The target is an RNA-binding S4 domain-containing protein from Alphaproteobacteria.

Target sequence: MRRPEESPPERLRIDVWLWRARVARTRALAVGLVQSGHVRVNGQRVRAPGHGLKRGDVLTIALSAAVRVLRVAEFGERRGPAAEAQALFEELGDGDGRLA

Starting antibody Fv: VH: EVQLVQSGAEVKKPGASVKVSCKASGYTFTDFLMHWVRQAPGQGLEWIGYIIILFDVQTYARKFQGRVTMTADTSTSTVYMELSSLRSEDTAVYYCARNSEDDVSLFEYWGQGTLVTVSS VL: DVQVTQSPSSLSASVGDRVTITCRSSQSLINYEGKNALSWYLHKPGKAPQLLIYEASTRASGVPDRFSGSGSGTDFTLTISSLQPEDFATYYCQQYFDYITTFGQGTKVEIK

Every structure and outcome here reflects how a prediction model sees the interface, and none comes from a lab measurement.

## Mutant 1: L:Y32R

Problem: What does L:Y32R, in CDR-L1, do to the starting design? (H: and L: mark the antibody's heavy and light chains, target residues have no prefix, and each chain is numbered sequentially.)

Solution: It is predicted to boost binding, and the mutant becomes the template, the best design so far and the base for further mutations. Tyrosine lies against R11, L12 and R13, whereas arginine reaches G52 and sits near the like charge of R11. Meanwhile, L:Y99 gains a hydrogen bond to R27, which may help offset that repulsion.

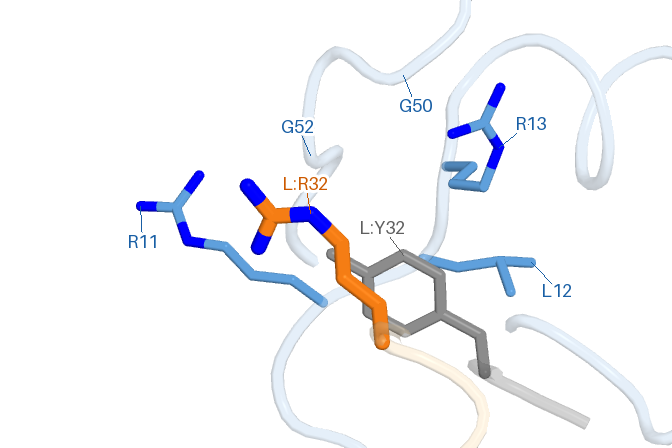
L:Y32R, with the old side chain in gray, the new one in orange, and target residues including R11, R13 and G52 in blue. The close-ups each come from a single predicted structure, whose polar contacts are dashed; the description keeps to bonds found in a majority of the models.

## Mutant 2: H:T59I

Problem: H:T59I replaces a small polar side chain in CDR-H2 with a hydrophobic one. How does it compare?

Solution: It scores below the template. Isoleucine packs against Q35, which threonine only grazes, and H:I52 also picks up Q35. However, L:Y99 loses its packing on R13 and its hydrogen bonds to R13 and D15, a cost that may outweigh the local gain.

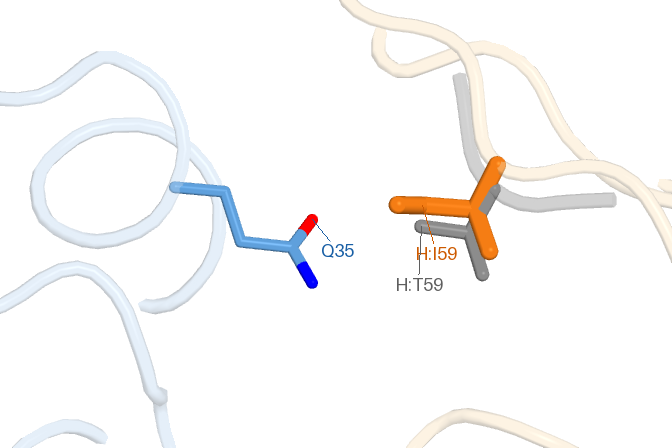
H:T59I beside target Q35.

## Mutant 3: H:F55L

Problem: What happens when H:F55L trades an aromatic ring in CDR-H2 for a branched side chain?

Solution: The predicted loss is large. Phenylalanine spreads across L29, G32, L33, S36 and H38, but with leucine the antibody can no longer be placed reliably on the target. Because glycine has no side chain, G32 probably leaves a shallow hollow on the helix that suits a broad, flat ring.

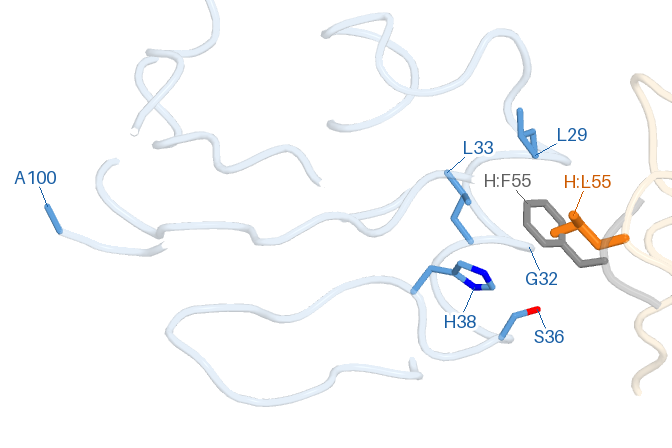
H:F55L with target L29, G32, L33, S36 and H38.

## Mutant 4: H:I52F/H:F55I/H:D102W

Problem: How does H:I52F/H:F55I/H:D102W fare, with aromatic rings redistributed across CDR-H2 and CDR-H3?

Solution: It scores far below the template. Originally H:I52 covers V31 and G32, H:F55 lies along the same helix, and H:D102 makes a backbone hydrogen bond to R27. The mutant's pose is too uncertain to give new contacts. Mutant 3 makes the loss of H:F55 a suspect, though the other mutations may contribute.

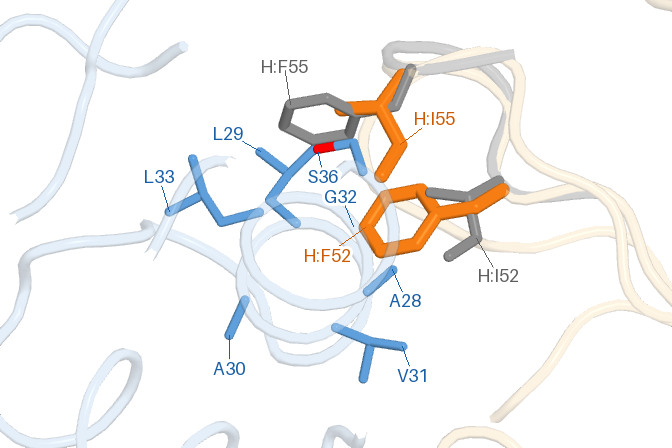
H:F55I and H:I52F laid onto the template's pose, near target V31, G32 and L33.

## Mutant 5: L:E33Q

Problem: L:E33Q removes a charge in CDR-L1 while keeping nearly the same shape. What is the effect?

Solution: The mutant is predicted to bind more weakly. Glutamate rests against L12 and R13, while glutamine keeps only L12. Reduced attraction to this arginine-rich patch may play a part in this template, although that does not establish a general need for the charge.

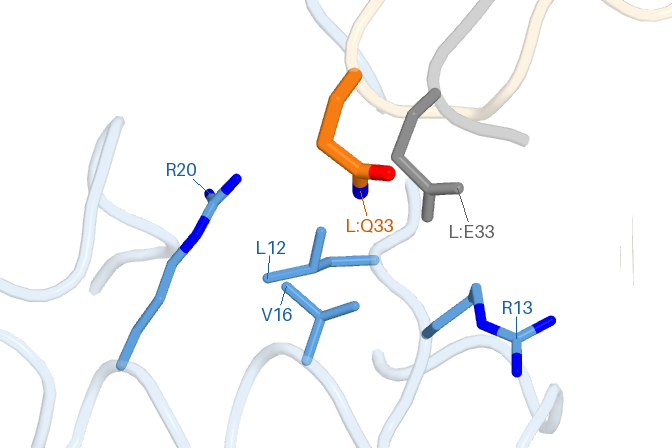
L:E33Q among target L12, R13, V16 and R20.

## Mutant 6: H:I52L/H:F55N/L:F97D

Problem: Where does H:I52L/H:F55N/L:F97D, spanning CDR-H2 and CDR-L3, rank?

Solution: It comes in below the template. H:L52 keeps V31 and G32 and adds Q35, and L:97 hardly meets R13 with either side chain. H:N55 retains G32 and S36 but gives up L29, L33 and H38. That shrunken hydrophobic footprint is a plausible cause, though the mutations are not separated here.

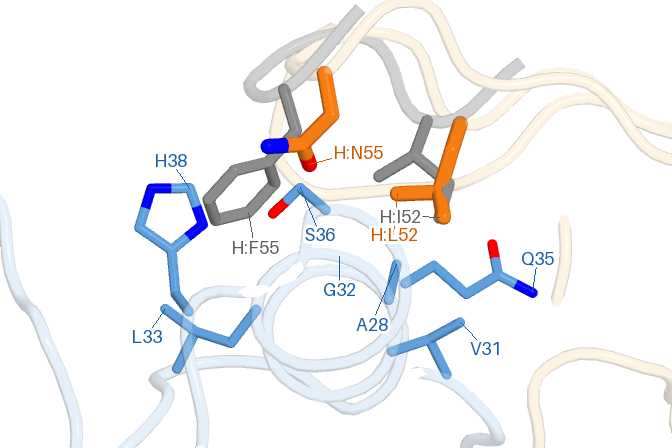
H:F55N and H:I52L with target V31, G32, L33, Q35 and S36.

## Mutant 7: H:D103N

Problem: What follows when H:D103N turns a CDR-H3 acid into its amide?

Solution: The mutation is predicted to diminish binding. Both side chains only brush R27, so direct contacts explain little. Elsewhere H:T59 gains a hydrogen bond to Q35, while L:Y99 loses its hold on R13 and D15. Weaker long-range attraction to R27 could also matter.

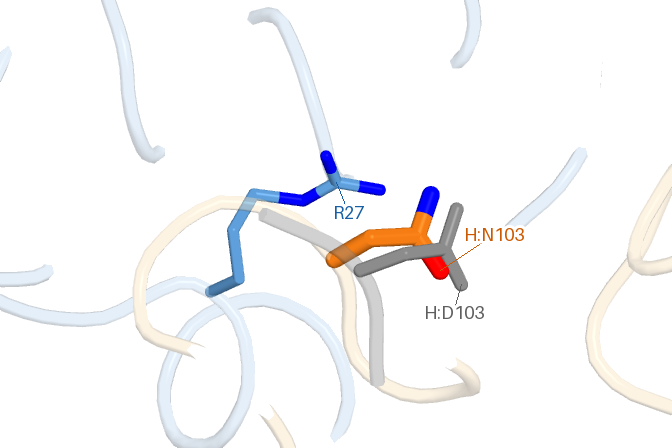
H:D103N next to target R27.

## Mutant 8: H:L54V

Problem: H:L54V shortens a hydrophobic side chain in CDR-H2. How does the design respond?

Solution: The result is a predicted loss. Leucine packs against L29, which valine scarcely reaches, and neighboring H:F55 loses L29 as well. This position seems to need enough length to bridge the gap to the helix.

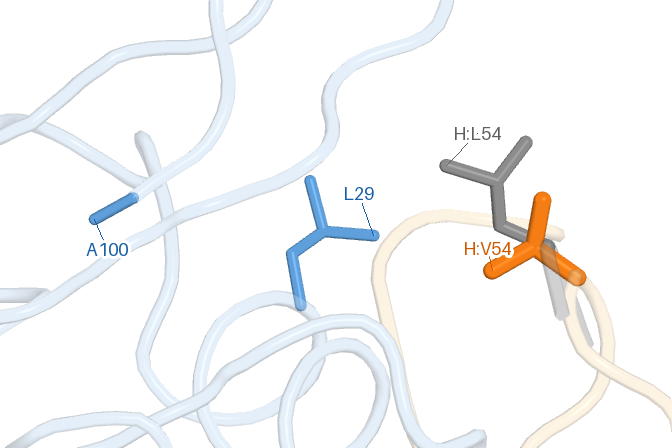
H:L54V with target L29 and A100.

## Mutant 9: H:L33A

Problem: What does H:L33A do by trimming a CDR-H1 side chain to a methyl group?

Solution: The mutant is predicted to bind much more tightly and becomes the template. Leucine presses on A28, whereas alanine hardly touches it and H:I52 takes over that contact. H:T59 gains a hydrogen bond to Q35, and L:R32 meets R13. Some contacts disappear: H:V104 with R27, L:E33 with L12, and the hydrogen bond from L:Y99 to R13. Changes this widespread suggest that leucine acts as a wedge, and that removing it lets the interface settle.

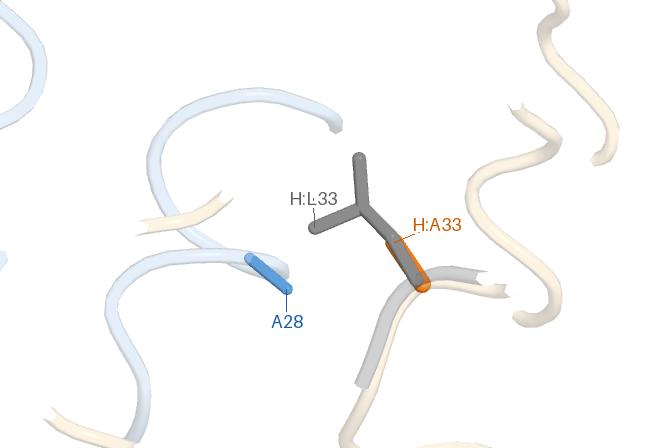
H:L33A facing target A28.

## Mutant 10: L:E33N

Problem: How does a shorter, neutral side chain perform in CDR-L1, with L:E33N?

Solution: It scores about level with the template, which is retained. In this template, glutamate packs on V16 and forms a salt bridge with R20. Asparagine only skims L12, V16 and R20, and L:R32 loses R13. The salt bridge appears dispensable, though the contacts do not show what makes up for it.

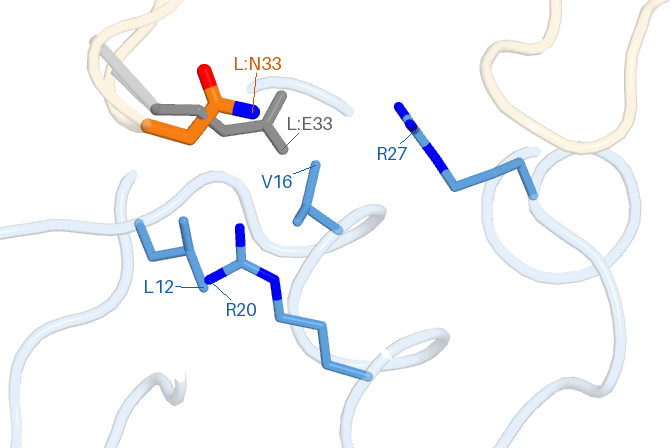
L:E33N among target L12, V16, R20 and R27.

## Mutant 11: H:V104S/L:E33A/L:Y99F

Problem: H:V104S/L:E33A/L:Y99F alters CDR-H3, CDR-L1 and CDR-L3 together. What is the net effect?

Solution: It is a large predicted loss. H:S104 keeps A28 but lacks valine's contact with V31, L:A33 gives up V16 and the R20 salt bridge, and L:F99 still rests on P49. Packing on T26 passes from H:D31 to H:F32, and L:R32 leaves G52. Since mutant 10 tolerates losing the salt bridge, a polar serine beside hydrophobic V31 is a reasonable suspect, but no mutation is isolated.

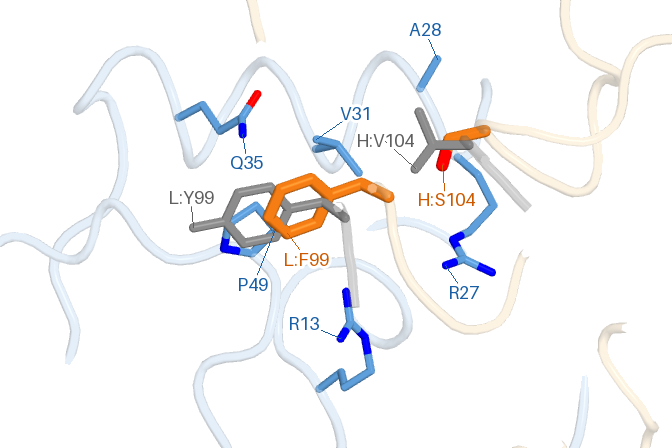
H:V104S and L:Y99F with target A28, V31 and P49.

## Mutant 12: H:D102P

Problem: What comes of stiffening CDR-H3 with H:D102P?

Solution: The mutant is predicted to bind far more weakly. Aspartate makes a backbone hydrogen bond to R27, while the proline version has no dependable pose. Proline restricts backbone angles and lacks an amide hydrogen, so it probably disrupts the loop shape or the bond itself.

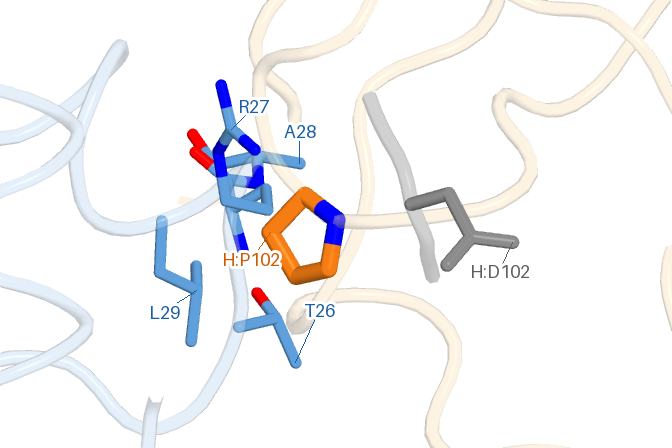
H:D102P laid onto the template's pose, beside target T26, R27, A28 and L29.

## Mutant 13: L:R32E

Problem: L:R32E reverses a charge in CDR-L1. Where does that leave the design?

Solution: Predicted binding is about unchanged, and the template stays. Arginine contacts R11, L12, R13 and G52, whereas glutamate lies on L12, R13 and V16 with a backbone hydrogen bond to R20. H:E101 gains a backbone bond to R27 and H:D102 meets W19, but H:D103 loses its R27 salt bridge and L:E33 leaves V16. These trades appear to cancel.

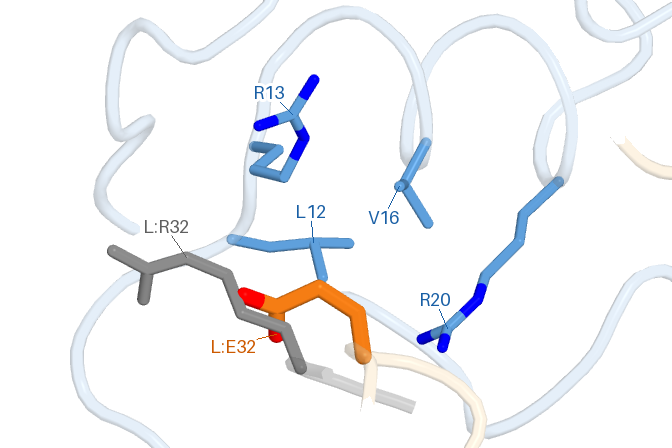
L:R32E with target L12, R13, V16 and R20, the old binder laid onto the new pose.

## Mutant 14: L:E33M

Problem: How does L:E33M, a flexible hydrophobic replacement in CDR-L1, compare?

Solution: It is predicted to diminish binding. Methionine packs against V16 and R20 but cannot form glutamate's salt bridge. Asparagine lacks that bridge too and holds level, so the cost may instead come from placing a long nonpolar group against charged R20.

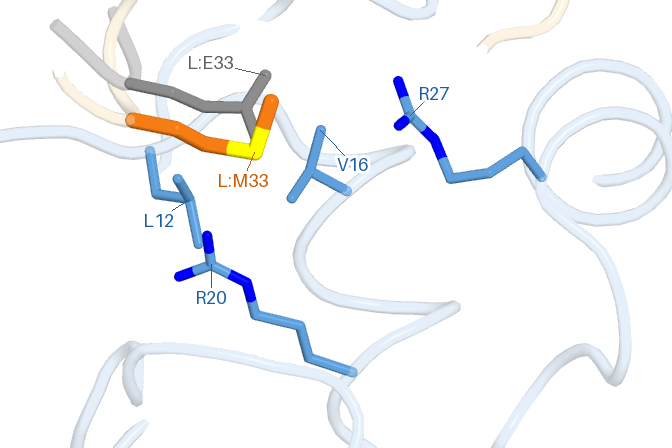
L:E33M near target L12, V16, R20 and R27.

## Mutant 15: H:V57I

Problem: What does an extra carbon in CDR-H2, from H:V57I, do?

Solution: The mutant roughly ties with the template and is not carried forward. Valine and isoleucine both sit against Q35 and S36, so the added bulk seems to fit without finding anything new to touch.

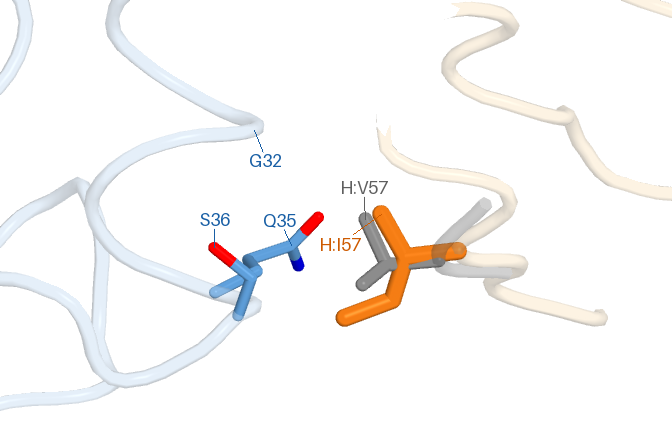
H:V57I with target G32, Q35 and S36.

## Mutant 16: H:D103E/L:R32Y/L:E33N

Problem: H:D103E/L:R32Y/L:E33N lengthens a CDR-H3 acid and removes adjacent charges in CDR-L1. How does it fare?

Solution: It brings a predicted gain and becomes the template. H:E103 keeps the salt bridge to R27. L:Y32 leaves arginine's patch around R11 to pack on V16 and R27, also hydrogen bonding to R27, while L:N33 gives up V16 and the R20 salt bridge. H:E101 gains a backbone bond to R27, H:D102 meets W19, and H:D31 loses packing on T26.

Gathering around R27 may explain the gain, but the credit belongs to the combination. Tyrosine has different partners here than at the start, which may be why replacing it is favored in mutant 1.

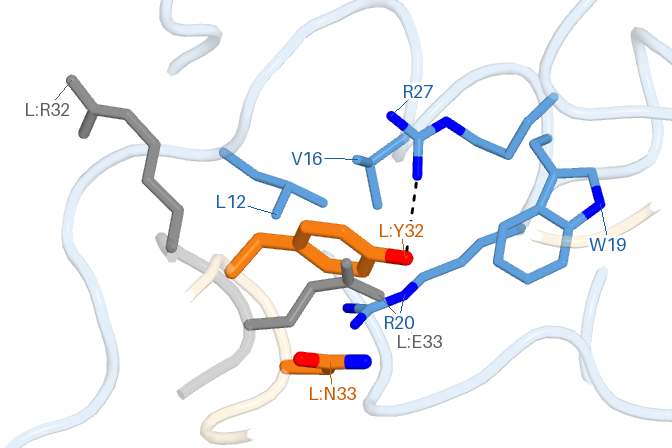
L:R32Y and L:E33N with target V16, W19, R20 and R27, the old binder laid onto the new pose.

## Mutant 17: H:N99G/H:E103D/L:N33Y

Problem: What happens when H:N99G/H:E103D/L:N33Y shrinks side chains in CDR-H3 and adds a ring in CDR-L1?

Solution: The mutant is predicted to bind more weakly. L:Y33 reaches V16 and W19 and hydrogen bonds to R27, but R27 loses its salt bridge with H:103 and its hydrogen bonds with H:D102 and L:Y32. H:G99 loses a faint contact with A28, H:V104 shifts from V31 to R27, and L:D98 nears the like charge of D15. The disturbed R27 network is a likely cause, whichever mutation is responsible.

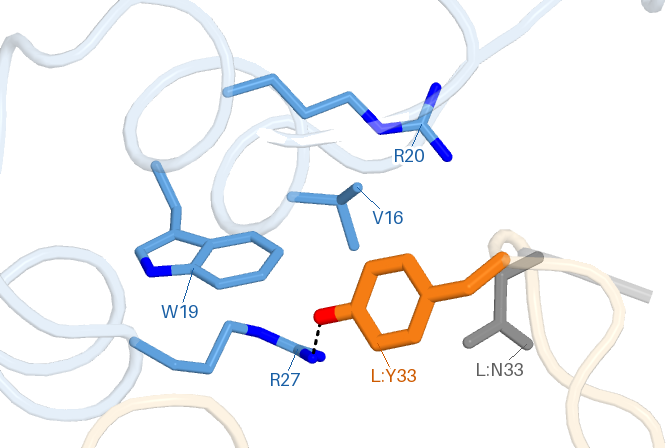
L:N33Y among target V16, W19, R20 and R27.

## Mutant 18: H:L54W

Problem: How does CDR-H2 respond to the much larger side chain of H:L54W?

Solution: There is essentially no predicted change, so the template keeps leucine. Both side chains pack on L29. Together with mutant 8, this suggests that reaching L29 matters and further bulk adds little.

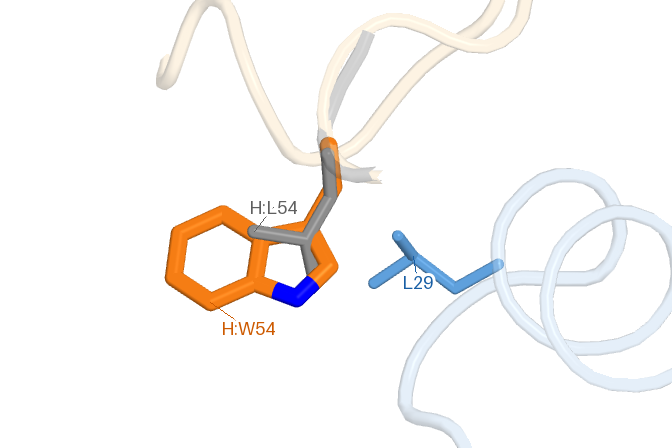
H:L54W beside target L29.

## What the predictions favor

The best design overall is mutant 16, which scores far above the start and has a confidently predicted interface. It carries H:L33A/H:D103E/L:E33N, with L:32 back at its original tyrosine.

Final design: VH: EVQLVQSGAEVKKPGASVKVSCKASGYTFTDFAMHWVRQAPGQGLEWIGYIIILFDVQTYARKFQGRVTMTADTSTSTVYMELSSLRSEDTAVYYCARNSEDEVSLFEYWGQGTLVTVSS VL: DVQVTQSPSSLSASVGDRVTITCRSSQSLINYNGKNALSWYLHKPGKAPQLLIYEASTRASGVPDRFSGSGSGTDFTLTISSLQPEDFATYYCQQYFDYITTFGQGTKVEIK

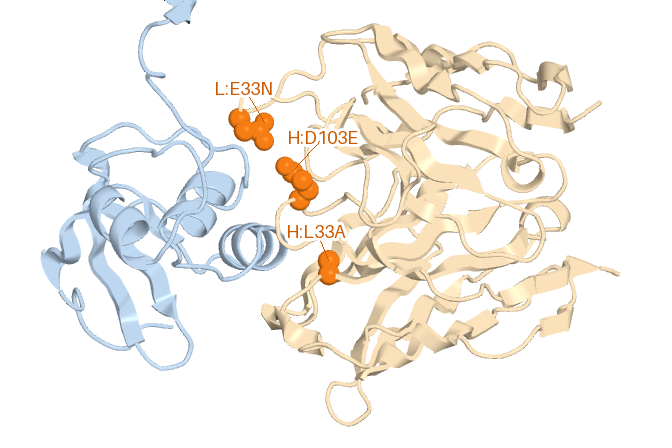
The whole final complex, with the target in pale blue, the binder in pale orange, and side chains that differ from the start as orange spheres.

Along the target helix from A28 to S36, the predictions favor a closely fitted hydrophobic surface: an aromatic ring at H:55 over G32, a side chain at H:54 long enough to reach L29, and a small residue at H:33. Aliphatic H:I52, H:V57 and H:V104 complete that surface, and H:Y50 hydrogen bonds to Q35.

Around the target's arginines, they favor acids and hydrogen bond partners. H:D31 and H:E101 pair with R25, and L:D98 with R13, while neighboring L:Y99 covers P49. R27 is the hub, held by a salt bridge from H:E103, backbone hydrogen bonds with H:E101 and H:D102, and the side chain of L:Y32.

The predictions argue against losing the ring at H:55, shortening H:54, restoring leucine at H:33, putting proline at H:102 or neutralizing H:103. CDR-L1 depends more on context: asparagine serves at L:33, where glutamine and methionine each score below glutamate. Even an added contact, such as isoleucine's at H:59, can come with a predicted loss, so each mutation is best judged across the whole interface.